User: How can a small protein grip a surface that mixes charged, polar and greasy side chains, and repay the cost of stripping away its water? My target is a cyclic nucleotide-binding domain-containing protein from Bacteroidales, and my binder is a 63-residue minibinder.

Target: MDITSFSCPSKDTILQNTMNKLESIWDEISYPKGFILFTKDKIERDVYLIKQGIARAYIEVDGRDITIWFGKENDIIISAQGYVNGEKGYETIELLEDSVLYKMNLKQLHELYQQDLEVCNWARQFIEKEFVGTEHRLISSLSMTATERYLRLMKEKPEILQRVQLRHIASYLGISSEHLSRIRASTKSMTI

Starting binder: QKIPFSDPEIARLLKKSLKEMIEKAEKGEFTEDDLDFLELLAEEVDDPEFDEKYREYKERFGQ

The two are predicted to dock like this:
Amino acid sequence: MDITSFSCPSKDTILQNTMNKLESIWDEISYPKGFILFTKDKIERDVYLIKQGIARAYIEVDGRDITIWFGKENDIIISAQGYVNGEKGYETIELLEDSVLYKMNLKQLHELYQQDLEVCNWARQFIEKEFVGTEHRLISSLSMTATERYLRLMKEKPEILQRVQLRHIASYLGISSEHLSRIRASTKSMTI
Amino acid sequence: QKIPFSDPEIARLLKKSLKEMIEKAEKGEFTEDDLDFLELLAEEVDDPEFDEKYREYKERFGQ
Repeated sequence: MDITSFSCPSKDTILQNTMNKLESIWDEISYPKGFILFTKDKIERDVYLIKQGIARAYIEVDGRDITIWFGKENDIIISAQGYVNGEKGYETIELLEDSVLYKMNLKQLHELYQQDLEVCNWARQFIEKEFVGTEHRLISSLSMTATERYLRLMKEKPEILQRVQLRHIASYLGISSEHLSRIRASTKSMTI
Repeated sequence: QKIPFSDPEIARLLKKSLKEMIEKAEKGEFTEDDLDFLELLAEEVDDPEFDEKYREYKERFGQ
């Protein structure tokens, strides 16, 4: 028997099946650029799948905001504290473009996890990917120069550099806008 | 606070850029932008070659 003759669903087919199941519990909703989706003062009971647009998560420290995360199409916006513990989160979520989101109630989503292994695995794999990304971001902030962090961002998430304002990128990299401008000017001809 | 390079692929790329700057200096093609880039890297990176070349080229090409 030829192994290639088995009908193995592609990752795209599995993803589409999962999206069809999630459709039963989601509401499509649109928000303008600048909309504040989450605030740090509320327990967030909904999660959002980004259909179109970009979001950032930030915290406020001493009157400055510090960008800790960017998400774009097919990323999930969650409050980790709300999702895991049912508690208030630390972060504010801001939409950086006119955006279209799929809003899902967390209780209904957890019910679907219990009923459907494919949906549960989709959510698990997303969380695992986000955990690794968060770990890499922590290590990078402790061990890399600003120029290294920028070049890595350019390699791994070039759309963020093209679509997001300079000040938010600088905040994400933990440097001033002026410092980021120097890095960008100096590296503009480099190919990663 | 200067630190060593930690990403090998990016370090290789930035060290290649230094070699290109050295070649430009030998050909009389070194620019103010090259000096600014070298200064930026020397400020961020604990690497003796970047420090040495910044000091040398700042003296030769700086104002």

Expert: It needs to fit closely while giving buried polar groups new partners. Every structure and binding verdict here is a prediction from modeling, not a measurement. The starting binder has no reliable pose, so its contacts are unknown. Each round mutates the baseline, the best binder so far.

User: Does D7→E + E9→Q + I10→D, in the binder's opening loop and first helix, improve binding, or is it a liability?

Expert: It's a predicted liability, so the baseline stays. No dependable pose emerges, leaving no contacts to explain why.

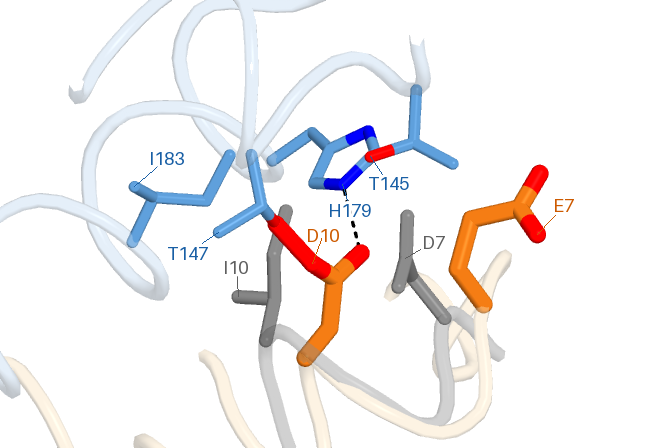
I10→D and D7→E near target T145, T147 and H179, old binder overlaid on the new pose, with old side chains gray, new ones orange and target residues blue. Only one of the repeated predictions is pictured each time, with dashes for its possible hydrogen bonds; only those that persist from model to model count as bonds in the text.

User: How does F5→V + S6→T, in that loop, fare against the baseline?

Expert: It fares worse in the prediction. Both new side chains branch close to the backbone, but without a settled pose, the cause is unclear.

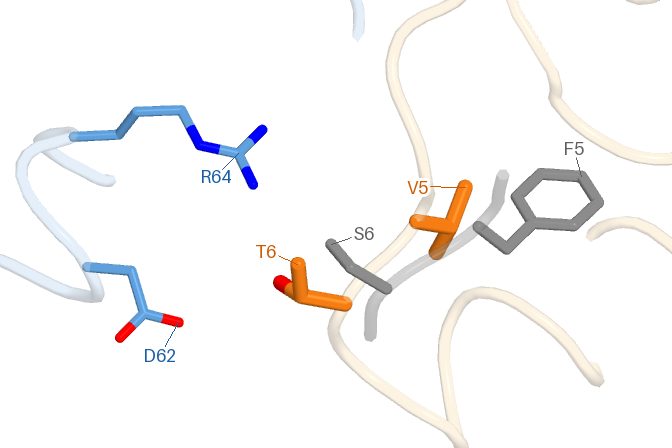
S6→T and F5→V with target D62 and R64, old binder overlaid on the new pose.

User: If P4→R + L13→Y + L40→W were built, changing the loop and both helices, would it beat the baseline?

Expert: Probably not; it's predicted to fall short. The added charge and large rings bring no convincing placement on the target.

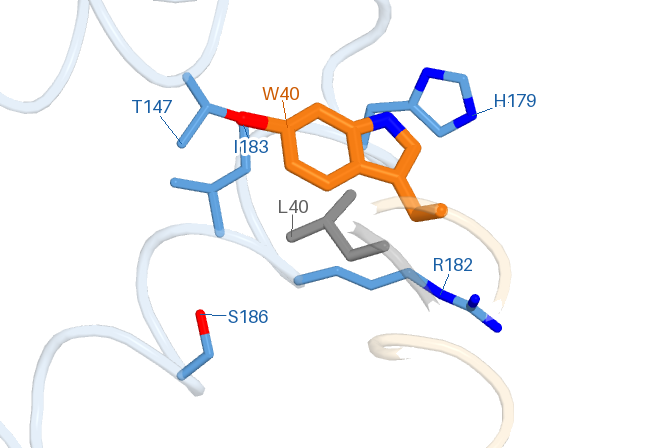
L40→W with target H179, R182 and I183.

User: Would E39→Y + L40→N + L41→H, in the second helix, make a stronger or weaker candidate?

Expert: Weaker, the model suggests, and still without a clear pose. Making two leucines polar might unsettle the helix's packing.

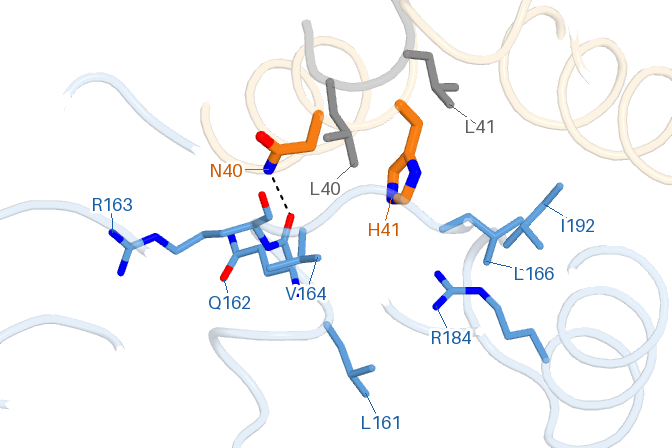
L40→N and L41→H with target R163, L166 and R184, old binder overlaid on the new pose.

User: Does I3→S in the loop, with L13→F in the first helix, help or hurt?

Expert: It's predicted to hurt. The binder's position remains uncertain, so neither mutation can be singled out.

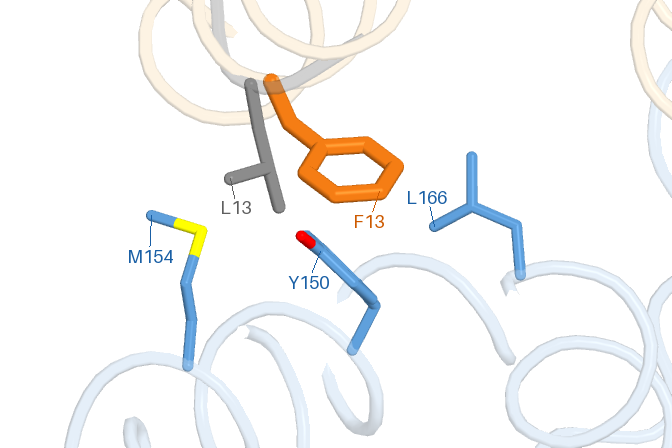
L13→F with target Y150, M154 and L166, old binder overlaid on the new pose.

User: How does F5→Y + E44→D compare, adding a hydroxyl in the loop and shortening an acid in the second helix?

Expert: It's computed to fare worse. Again there is no trustworthy interface to interpret, and the starting binder remains the baseline.

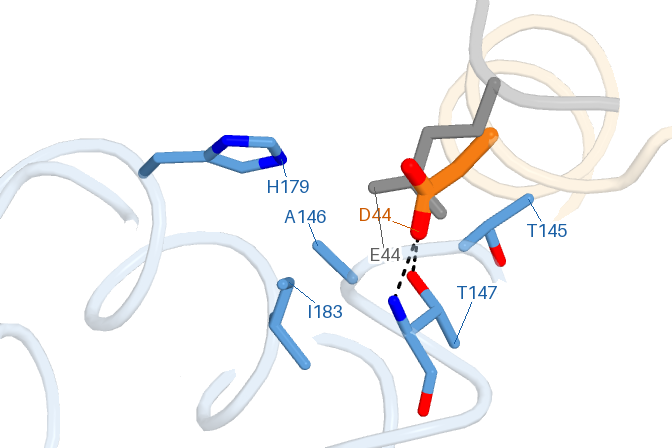
E44→D with target T145, T147 and H179.

User: Would I3→K + F5→H + V45→F, in the opening loop and just past the second helix, beat it?

Expert: Most likely, yes, by a large predicted margin, and it becomes the baseline. A well-defined pose appears. Binder K3 hydrogen-bonds to the backbone of target M144, despite lying near the like-charged target R149. Binder F45 rests against target T145 and E148, while binder H5 only grazes that glutamate. The lysine's reach and the new ring's broad face plausibly anchor the binder, though the three mutations share the credit.

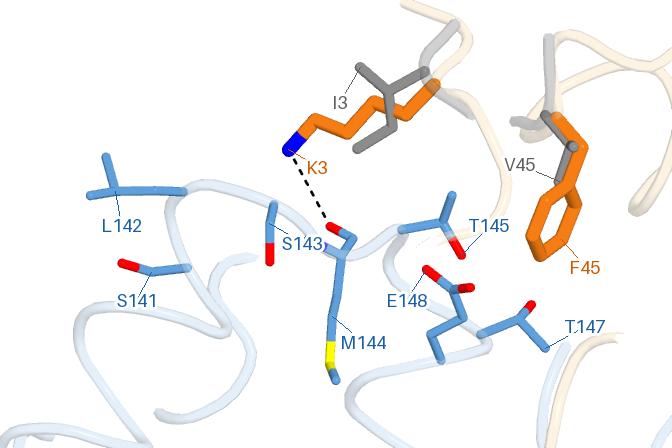
I3→K and V45→F with target M144, T145 and E148.

User: Is K3→Y + H5→R + E44→S stronger or weaker? Besides those loop contacts, it changes binder E44, which hydrogen-bonds to target T145, T147 and H179.

Expert: Much weaker, by prediction, and the pose dissolves. Serine is probably too short to replace the glutamate's network, but losing the lysine could matter too.

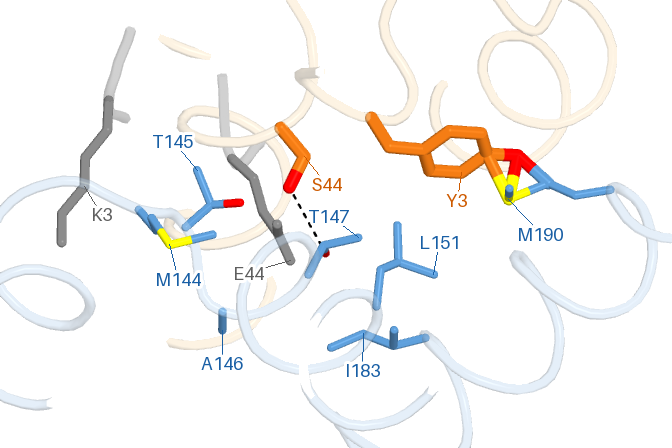
E44→S and K3→Y with target M144, T145 and T147.

User: In the first helix, binder E9 forms a salt bridge with target K155, and binder R12 has no lasting contact. Is E9→D + R12→A a gain or a liability?

Expert: A predicted gain, and both mutations carry forward. Binder D9 merely brushes target K155, and binder A12 makes no steady contact. A hydrogen bond from binder S6 to target E148 also disappears. The contacts don't explain the improvement, though the salt bridge appears dispensable.

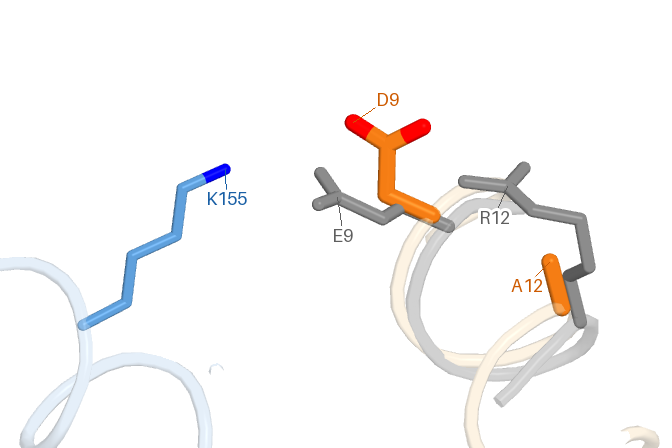
E9→D and R12→A with target K155.

User: How does S6→F + S17→V + F37→Y fare? Binder S6 touches target S143, M144 and E148, and binder S17 skims target M190. Binder F37, in the second helix, lies against target S186, T187 and M190.

Expert: It fares far worse in the model, with no reliable pose. A ring at position 6 may crowd the loop, or tyrosine's hydroxyl may not fit where phenylalanine sits.

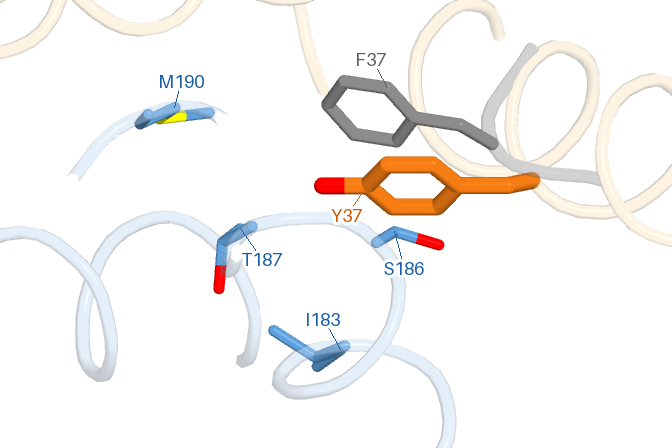
F37→Y with target S186, T187 and M190.

User: Would S6→A + K19→R + E32→Q beat the baseline? Binder S6 hydrogen-bonds to the backbone of target S143, while binder K19 and E32, one in each helix, have no steady partners.

Expert: Most likely, yes; it's predicted to improve and becomes the baseline. Binder A6 loses that bond but nestles against target S143 and M144, keeping a backbone hydrogen bond to target E148. Binder K3 gains a bond to the backbone of target S141, and binder D7's backbone gains one to target E148. Binder E39 loses its salt bridge with target R182, and binder R19 and Q32 make no lasting contact. Alanine may let the loop settle more snugly, although its effect isn't isolated.

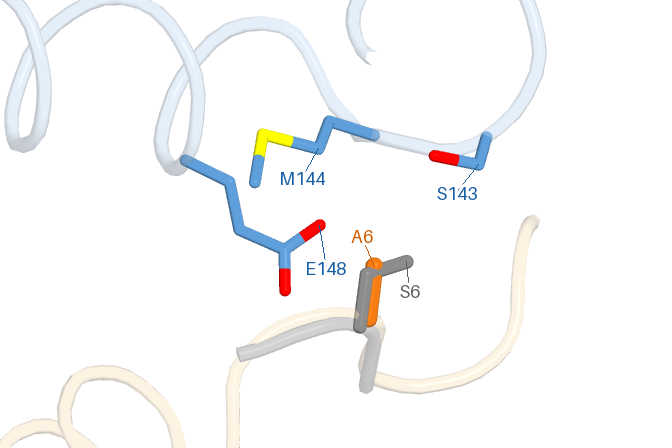
S6→A with target S143, M144 and E148.

User: Is F37→S + E44→V stronger or weaker? It replaces the ring against target M190 and the acid bonded to target T145, T147 and H179.

Expert: Far weaker, the prediction says, with no stable placement. Serine covers little surface and valine's side chain cannot hydrogen-bond, so two anchors probably go at once.

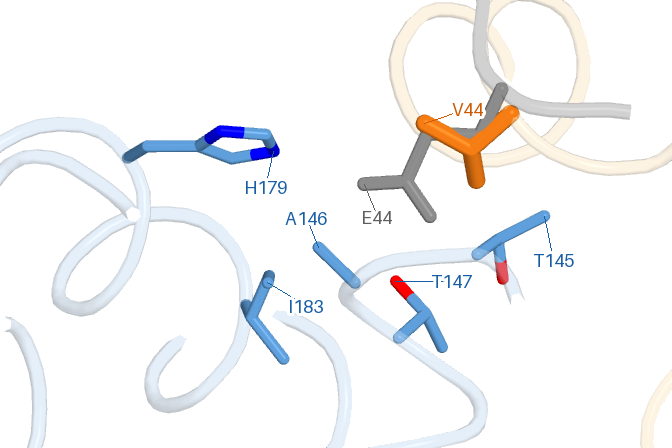
E44→V with target T145, T147 and H179, variant overlaid on the earlier pose.

User: Does K3→E + D7→N + L13→V help or hurt? Binder K3 bonds to the backbone of target S141 and M144, binder D7's backbone bonds to target E148, and binder L13 leans on target M190.

Expert: It's predicted to hurt badly, and the pose is lost. An acid might seem suited to nearby target R149, but it cannot donate hydrogen bonds to backbone carbonyls as lysine can. Valine's shorter reach may also contribute.

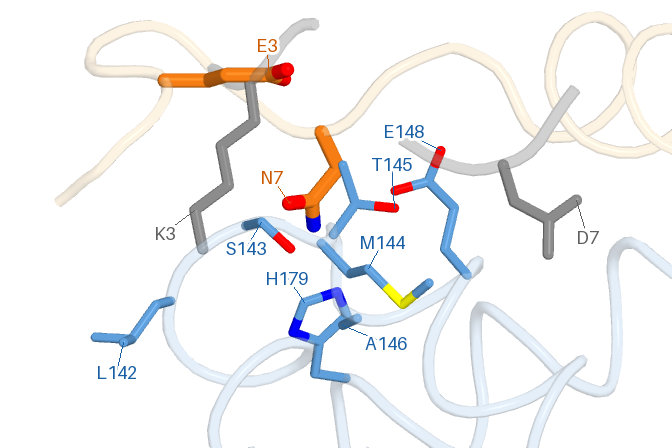
K3→E and D7→N with target M144, E148 and neighbors.

User: How does F37→Q + E43→L compare? The ring covers target S186, T187 and M190, and binder E43, in the same helix, forms a salt bridge with target R182.

Expert: It fares much worse in the model and has no clear pose. It likely mismatches both spots, putting a polar group where a greasy one packs and a greasy one where a charge pairs.

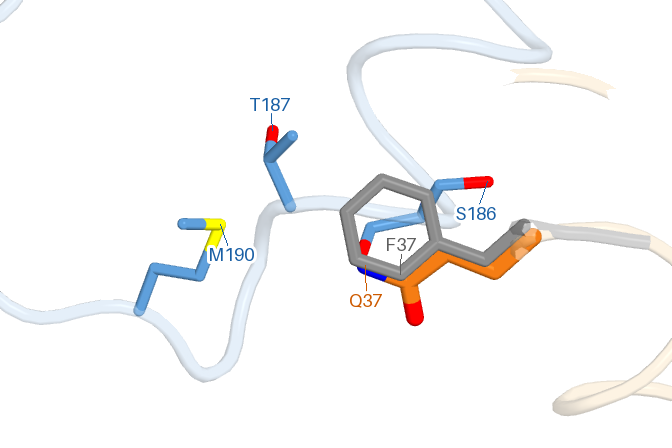
F37→Q with target S186, T187 and M190, variant overlaid on the earlier pose.

User: Would F37→L + E39→K + E43→D beat the baseline? It alters the same ring and salt bridge, plus binder E39, which now just grazes target R182.

Expert: Probably not; it's predicted to fall far short, without a dependable pose. Leucine lacks the flat ring, aspartate may not reach the arginine, and lysine could repel it.

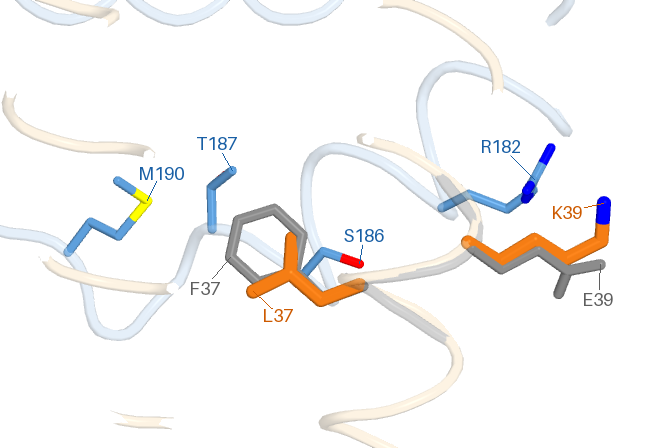
F37→L and E39→K with target R182 and M190, variant overlaid on the earlier pose.

User: Is K3→N + F37→W + E44→P stronger or weaker? The old residues touch target M144, M190 and T147, respectively, among others.

Expert: Much weaker, as modeled, with no defined interface. Asparagine is shorter than lysine, tryptophan may be too bulky, and proline removes the acid and could distort the helix end.

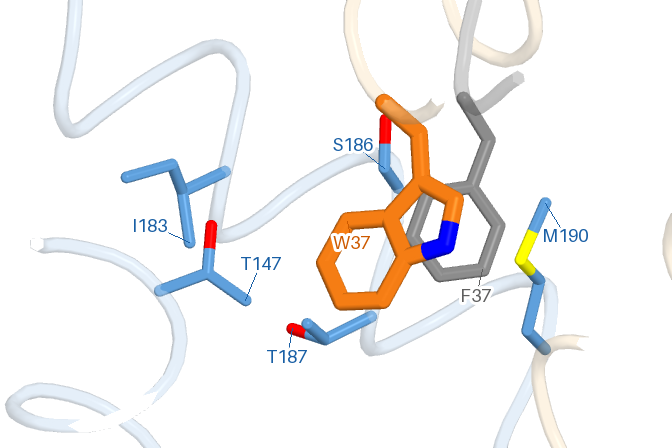
F37→W with target S186, T187 and M190.

User: Binder L13 contacts target M190, and binder E43 pairs with target R182. Is L13→Q + E43→Y an improvement or a liability?

Expert: A large predicted liability, and the pose again becomes uncertain. Glutamine is probably a poorer partner for methionine, and tyrosine cannot supply the acid's charge.

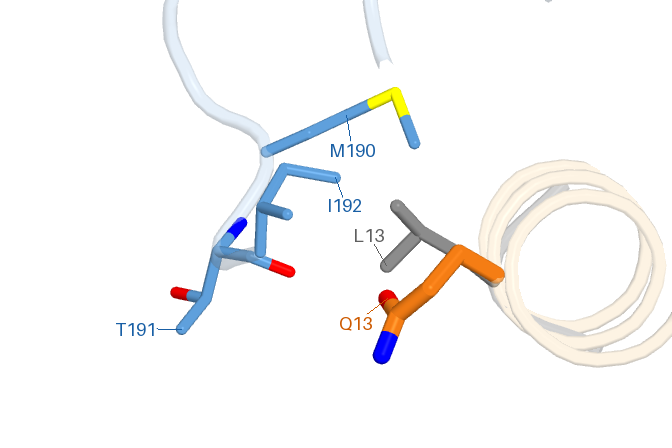
L13→Q with target M190, T191 and I192.

User: Which design comes out best, and what does this target want?

Expert: The best carries I3→K + F5→H + S6→A + E9→D + R12→A + K19→R + E32→Q + V45→F. It has a well-defined modeled interface and is predicted to bind far better than the start.

Final binder: QKKPHADPDIAALLKKSLREMIEKAEKGEFTQDDLDFLELLAEEFDDPEFDEKYREYKERFGQ

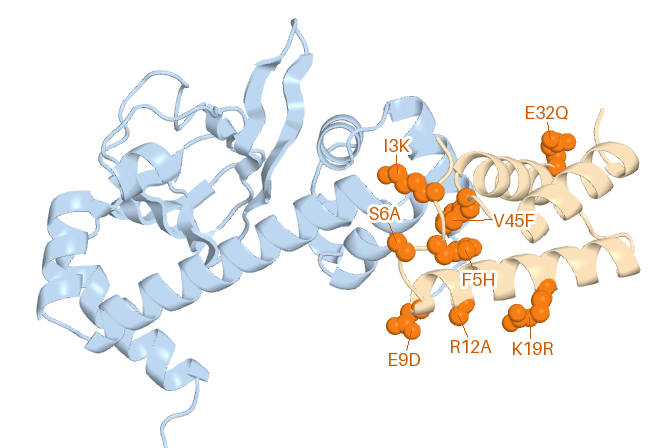
The final complex, with the target pale blue, the binder pale orange and side chains that differ from the start as orange spheres.

The predictions favor a loop that follows target S141 to E148, with a long hydrogen-bond donor at binder K3, a small side chain at A6, and backbone bonds from A6 and D7. They favor full-length acids at binder E43, for target R182, and E44, for target T145, T147 and H179.

Nonpolar side chains complete the modeled interface. Binder F37 and L13 meet target M190, binder I10 meets target E148 and L151, binder L40 meets target R182 and I183, and binder F45 meets target T145 and E148.

The predictions argue against replacing binder F37, even with another aromatic, shortening or neutralizing those two acids, reversing the charge of binder K3, or adding bulk at position 6. Because mutations always come in groups, these preferences are inferences rather than isolated effects.